Our target was a thiamine pyrophosphate enzyme N-terminal TPP-binding domain-containing protein from a Chloroflexota bacterium: MVQASPVALSEPAAAIVGELRRNEITHVVNVPDTHQRTLLAELARQSEMRLITACTEDEAIAISAGLWVGGQRPVLSIQHVGLLAAMNNLKGIAMDARIPTCMLVGYFGRDVTRPARENAARAIRLIEPTLDTWGVAYFPLERPEDLPVLARAYRYSTEHCEPSVVLIGAPTS

We began with this 67-residue minibinder: MRERLQKLFAEVEEEIKKVPEEAAEDLIEAYNALAVAFSLNEDIPDSRIKQAIELLEEIKERLKALR

The predicted pose of the binder on its target:
Amino acid sequence: MVQASPVALSEPAAAIVGELRRNEITHVVNVPDTHQRTLLAELARQSEMRLITACTEDEAIAISAGLWVGGQRPVLSIQHVGLLAAMNNLKGIAMDARIPTCMLVGYFGRDVTRPARENAARAIRLIEPTLDTWGVAYFPLERPEDLPVLARAYRYSTEHCEPSVVLIGAPTS
Amino acid sequence: MRERLQKLFAEVEEEIKKVPEEAAEDLIEAYNALAVAFSLNEDIPDSRIKQAIELLEEIKERLKALR
């Protein structure tokens, strides 16, 4: 029997949204998937941050770039396979054009009792080595005390004009 | 400052024509990404315009070095 029930949750969705609000994030650009259900529901319950839904991760990164240029404070919310699919567009926008790009990336299906690099699923094992190879700073968010990494990753991206990734290690609650 | 930015976009575009495309791939991608992002906005804060000018000037000089 295949079951998608919650097994381990690293952070409540409300805490993540609260931290984004404290950092004056104005927009969350997401690509829909069922693994972010609680985070998206929490975003829908508030009006200070606008939720924009894109069809693909390439599009989401481009929308985020337009928002930044327009003076907004965007973050992306995507899953790990979407990040892998969008690495070339991330390079052009966030690295070549140096447009700050901060991404919340969940890797669902991860065995949280093991390092991501030792997980059974190939896409999960590839995330960190891919980020390392491309020189993208990443910040794990796996426990409540990790919550300040959200602010840190956003500040890193805006101060260095480089991409940053917050790796959300388990589905949110 | 918008006039300087628009002129600089045009200057970079002209420099792109003078170099082998394969030698300038990253610079061309930077130019295109900036052009698209700015085209999506009617009002752009001065701070973003200043950042774009600095980067486009760097791109222009790097393109000239490839000629």

The site had two parts, a largely nonpolar stretch around target W68, V69 and G70, and a helix carrying target K91, I93, D96 and A97. The binder's second helix lay across both, with further contacts from the following loop and third helix. Every structure and outcome here was computed, with each swap judged from a predicted interface and nothing measured.

## Variant 1

With E29I, A33M, L34W and F38Y in helix 2, the binder was predicted to bind about as well as the start. I29 traded a salt bridge to target K91 for contact with G92, while W34 added a hydrogen bond to the target's A97 backbone. Gains and losses may have cancelled, and the start remained the running best.

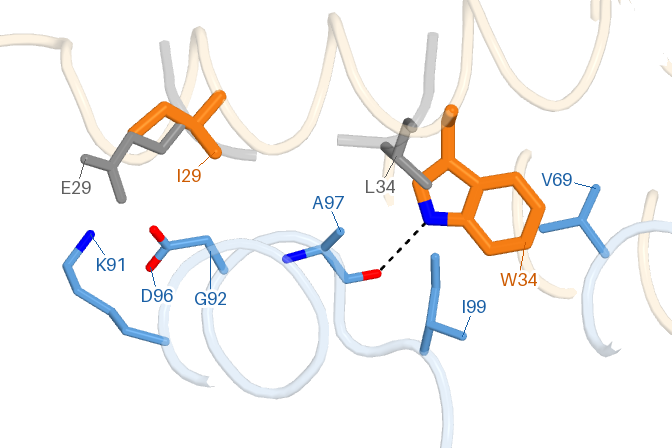
L34W and E29I, old side chains gray and new orange, with target residues including K91 and A97 in blue. These views use one predicted model apiece and draw its polar contacts as dashes; only those that persist from model to model count as bonds in the text.

## Variant 2

Think of L34I, in helix 2, as a predicted downgrade to binding. Leucine had reached target A97 and I99, but isoleucine met only A97, perhaps because it branches closer to the backbone.

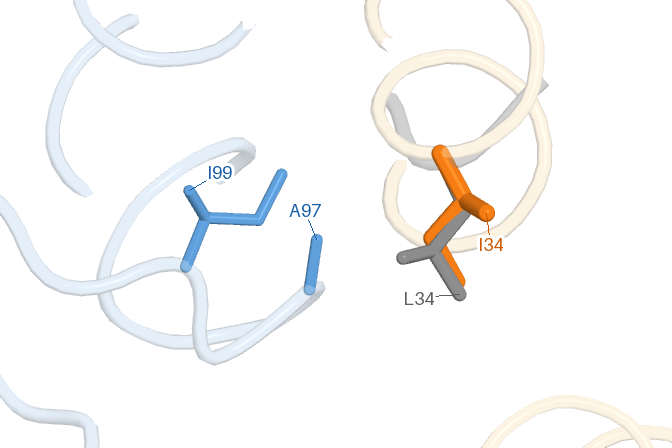
L34I beside target A97 and I99.

## Variant 3

D26N, early in helix 2, rendered the binder far less potent in the prediction. Aspartate had formed a salt bridge with target K91, and the variant could not be placed reliably. Asparagine has nearly the same shape, so the charge probably mattered.

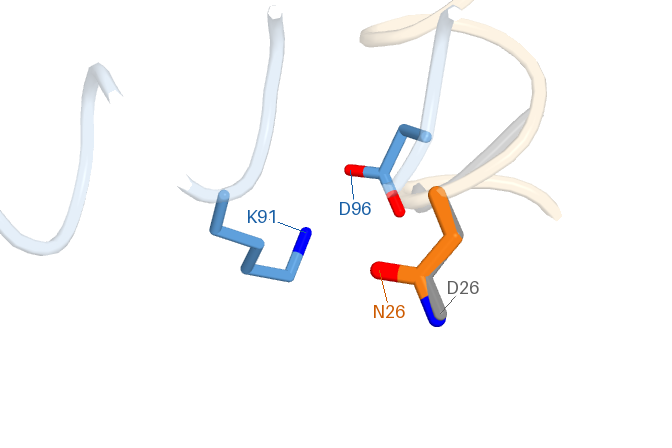
D26N overlaid on the earlier pose, near target K91 and D96.

## Variant 4

The computed effect of L40Q, late in helix 2, was sharply reduced engagement. Leucine had only grazed target A62 and G66, yet the binder's placement became uncertain. Such light contacts don't explain the loss.

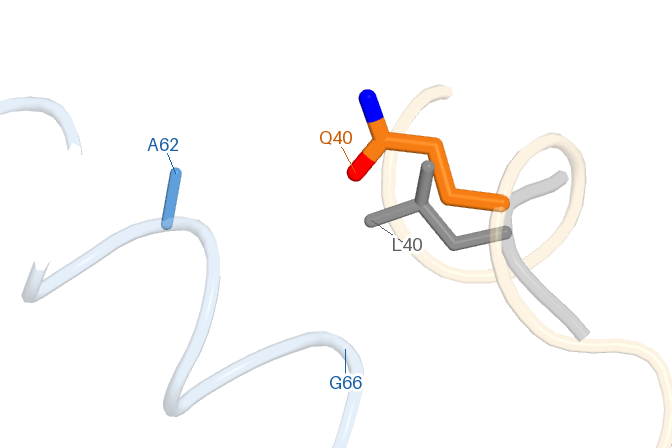
L40Q overlaid on the earlier pose, near target A62 and G66.

## Variant 5

The E29D variant was predicted to bind more avidly and became the running best. This helix 2 acid still paired with target K91 and still sat near the like charge of target D96. A shorter side chain may have fitted better, though the contacts showed no reason.

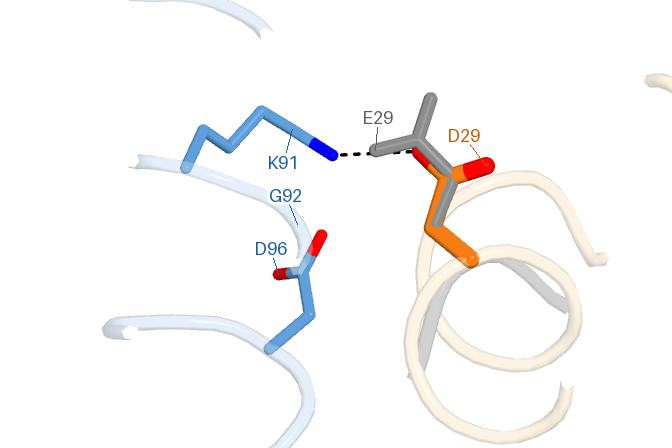
E29D beside target K91, G92 and D96.

## Variant 6

Think of A30R, A33T, L34I and R48L, across helices 2 and 3, as a large predicted downgrade. No dependable pose emerged. Larger residues may have crowded target D96 and I93, and leucine could not reproduce arginine's hydrogen bond to the target's W68 backbone.

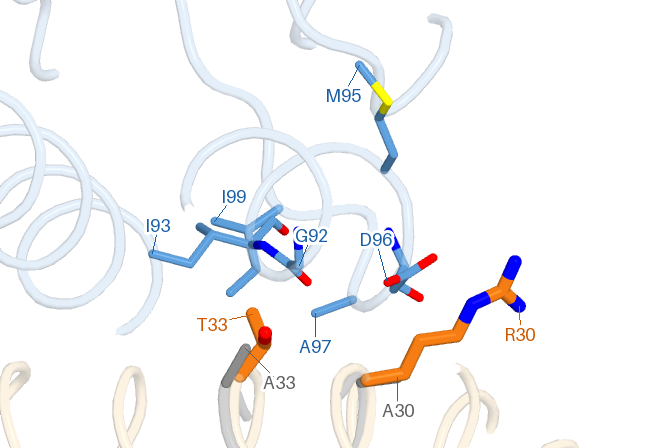
A33T and A30R overlaid on the earlier pose, near target I93 and D96.

## Variant 7

D26K, L34Y, F38A and N41S, in helix 2 and the loop, rendered modelled binding far weaker. Both salt bridges to target K91 vanished, even that of the unchanged binder D29, and A38 scarcely reached target V69. Charge reversal and thinner packing could both have contributed.

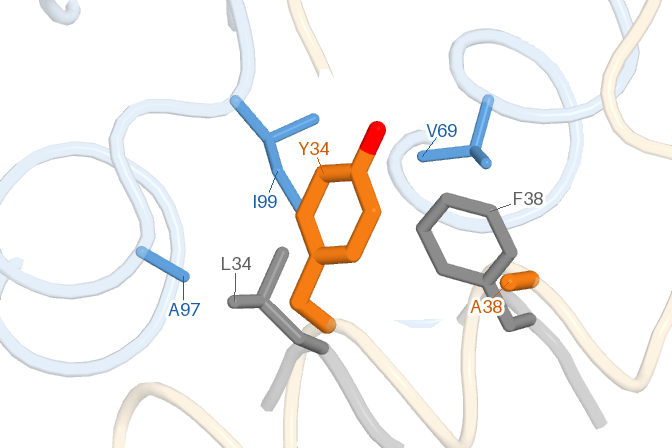
L34Y and F38A beside target V69, A97 and I99.

## Variant 8

For D26F, D29E and F38S in helix 2, predicted engagement fell steeply. The binder adopted a different pose, with F26 against target E59, A62, N89 and I93, and E29 beside the target's acidic E59. Neither position paired with target K91 any longer.

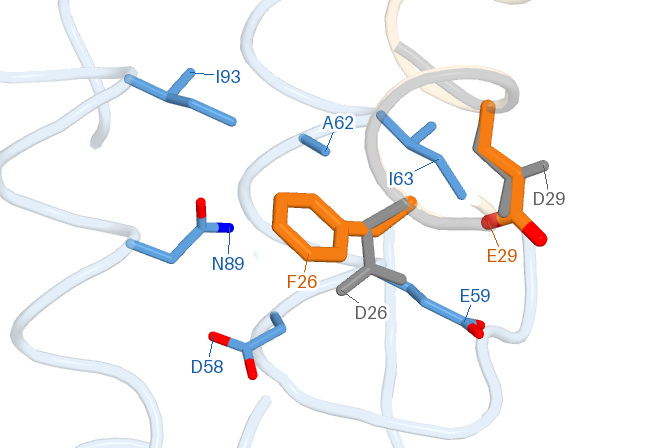
D26F and D29E near target E59, A62, N89 and I93, with the old binder overlaid on the new pose.

## Variant 9

The D29G variant was expected to bind less avidly than the running best. Glycine gave up the salt bridge to target K91 and made no lasting contact of its own. Its flexibility may also have loosened helix 2.

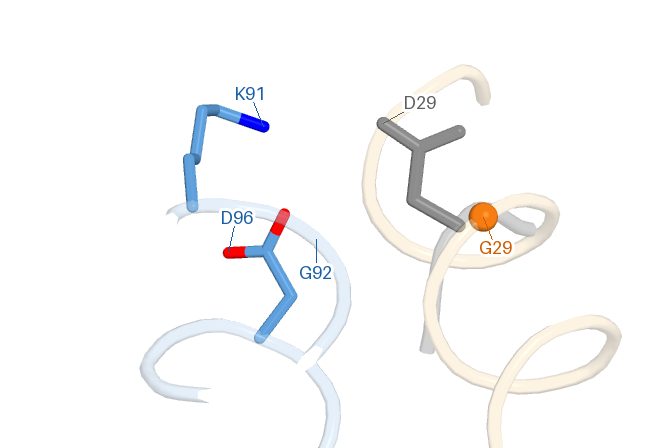
D29G beside target K91, G92 and D96.

## Variant 10

Think of A33G, midway along helix 2, as a major downgrade to predicted binding. Alanine had rested on target I93, which glycine merely brushed, and binder A37 lost contact with target V69. One methyl group apparently helped seat this helix.

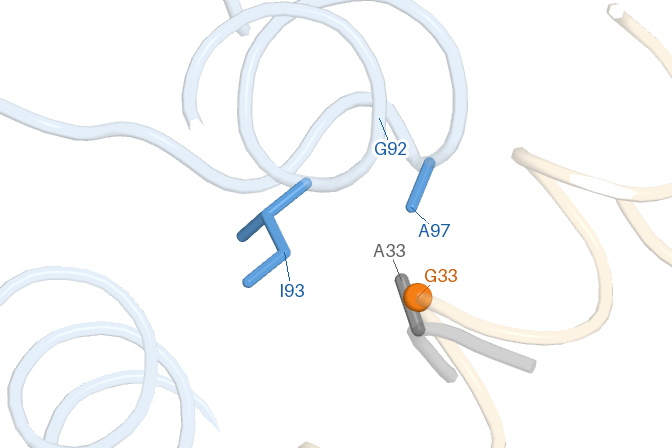
A33G beside target G92, I93 and A97.

## Variant 11

The loop swap N41A rendered the binder less potent, as modelled. Asparagine had hydrogen-bonded to the target's G66 backbone and touched G70. Alanine leaned on target V69 instead, which seemingly didn't compensate.

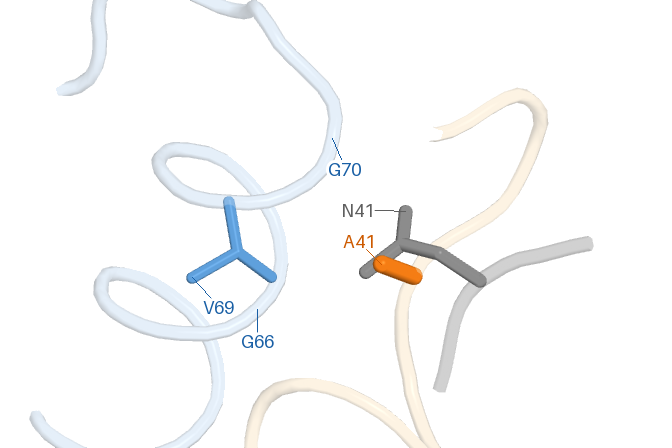
N41A beside target G66, V69 and G70.

## Variant 12

Together, A37W and L40V in helix 2 and L55Y in helix 3 greatly reduced computed engagement. The binder found no convincing placement. A37 had nestled against target A65 and V69, where tryptophan may have been too bulky, though that swap wasn't tried alone.

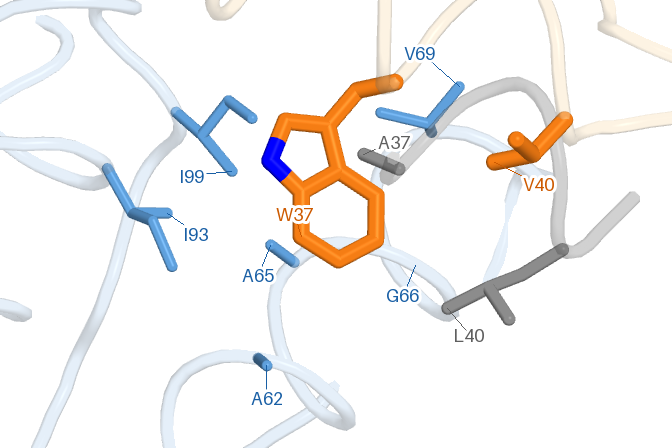
A37W and L40V beside target A65, G66 and V69.

## Variant 13

The variant combining K17E in helix 1 with N41A and I44P in the loop was predicted to bind more avidly, and all three swaps carried forward. A41 again met target V69, P44 touched it less than isoleucine had, and position 17 still had no stable contact. Since N41A alone had hurt, its companions presumably mattered, perhaps through loop stiffness or overall charge.

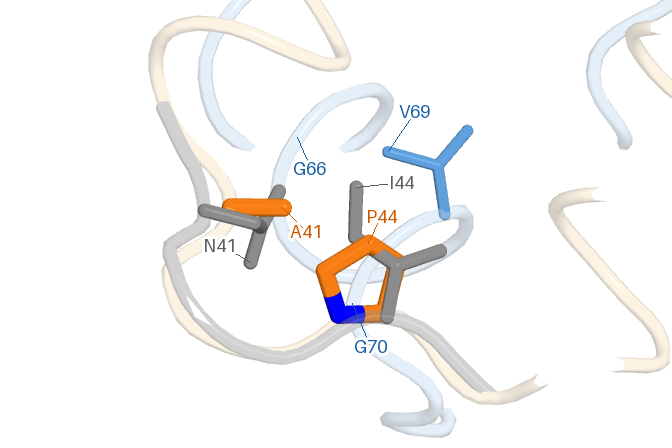
N41A and I44P beside target G66, V69 and G70.

## Variant 14

Think of A37F, A41M, D43E and R48Y, running from helix 2 into helix 3, as a steep predicted downgrade. The pose was unresolved. Two alanines facing target V69 had grown bulky, and the arginine bonded to target W68 was gone. Either change could have disrupted the fit.

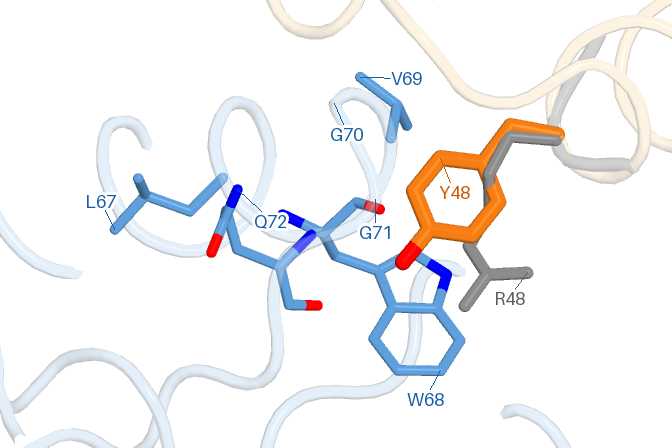
R48Y overlaid on the earlier pose, near target W68 and V69.

## Variant 15

A33G, L34F, L40W and R48V, in helices 2 and 3, rendered predicted binding much weaker. The old residues had contacted target I93, A97, G66 and W68, respectively. With both parts of the interface altered and no trustworthy pose, no single swap could be blamed.

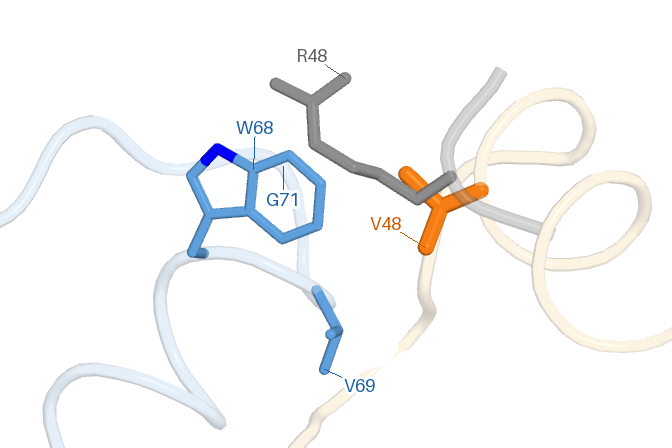
R48V beside target W68, V69 and G71.

## Variant 16

With D29L and L40I in helix 2 and L55R in helix 3, modelled engagement dropped sharply. I40 kept contact with target G66, but L29 could not pair with target K91. Position 55 moved from target A97 to R98, bringing two positive charges together, probably at a cost.

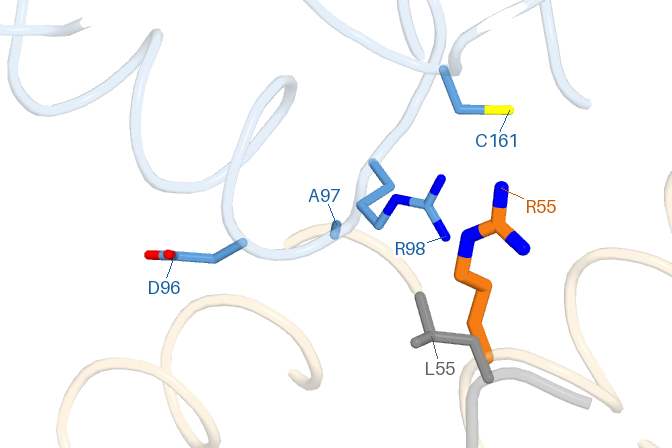
L55R beside target A97 and R98.

## Variant 17

The variant with A33G and V36T in helix 2 and S47E and I49M in helix 3 was expected to bind more avidly, and became the running best. G33 again only skimmed target I93, T36 grazed target A62, and binder L40 shifted from target G66 to A62. Positions 47 and 49 held no persistent contacts before or after. Helix 2 may have resettled, but the contacts left it unclear why glycine was now tolerated.

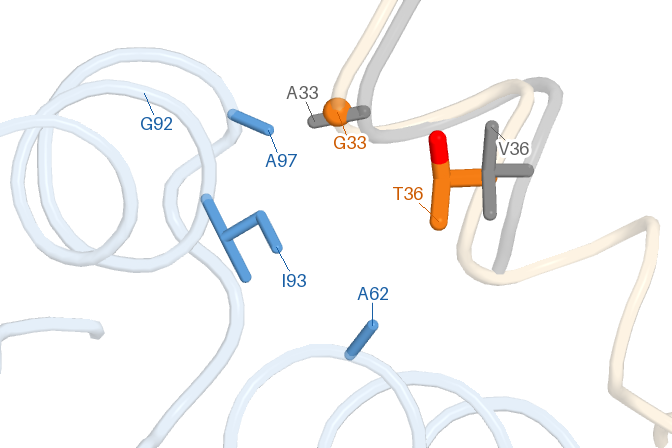
A33G and V36T beside target A62, G92, I93 and A97.

## Variant 18

Think of D26K in helix 2, with A41M and P45Q in the loop, as a severe predicted downgrade. The binder had no reliable position. Lysine replaced an acid paired with target K91, plausibly causing repulsion, while the loop swaps altered residues that had lain against target V69, G70 and G71.

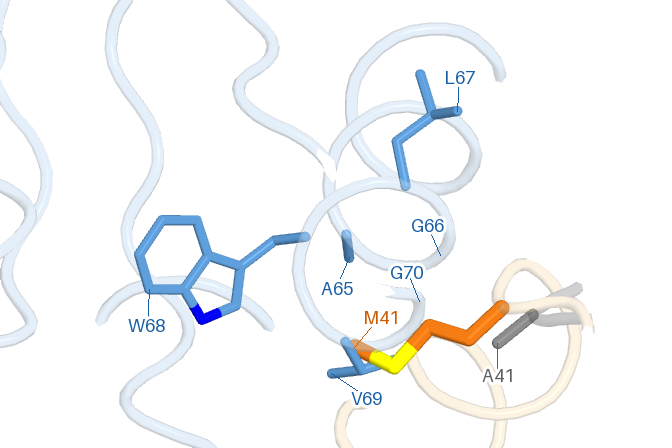
A41M overlaid on the earlier pose, near target G66, V69 and G70.

## The resulting design

The best design overall was variant 17, predicted to bind far better than the start. It carried K17E, E29D, A33G, V36T, N41A, I44P, S47E and I49M: MRERLQKLFAEVEEEIEKVPEEAAEDLIDAYNGLATAFSLAEDPPDERMKQAIELLEEIKERLKALR

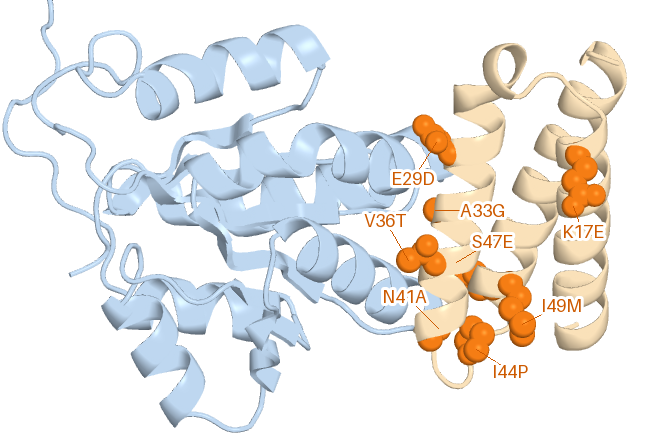
The final complex, with the target pale blue, the binder pale orange and side chains changed from the start as orange spheres.

So what did this target want? The predictions favored aspartates at binder positions 26 and 29, both paired with target K91 despite the nearby D96. Neutralizing position 26 was very costly, and at 29 aspartate outperformed both glutamate and glycine.

Beyond those charges, they favored close nonpolar packing. Binder L34 and L55 met target A97, while the small A37 and A41 and aromatic F38 gathered around target V69. Binder A30 lay against target D96, L40 against A62, and P45 over G70 and G71. Binder R48 hydrogen-bonded to the target's W68 backbone, and every variant replacing it fared far worse, though each carried other swaps.

The predictions argued against isoleucine at binder position 34 and glutamine at 40. Less directly, they discouraged bulk at 37 or 41 and positive charge at 26 or 55. Context mattered too, because G33 and A41 each hurt alone and were favored only alongside their companion swaps.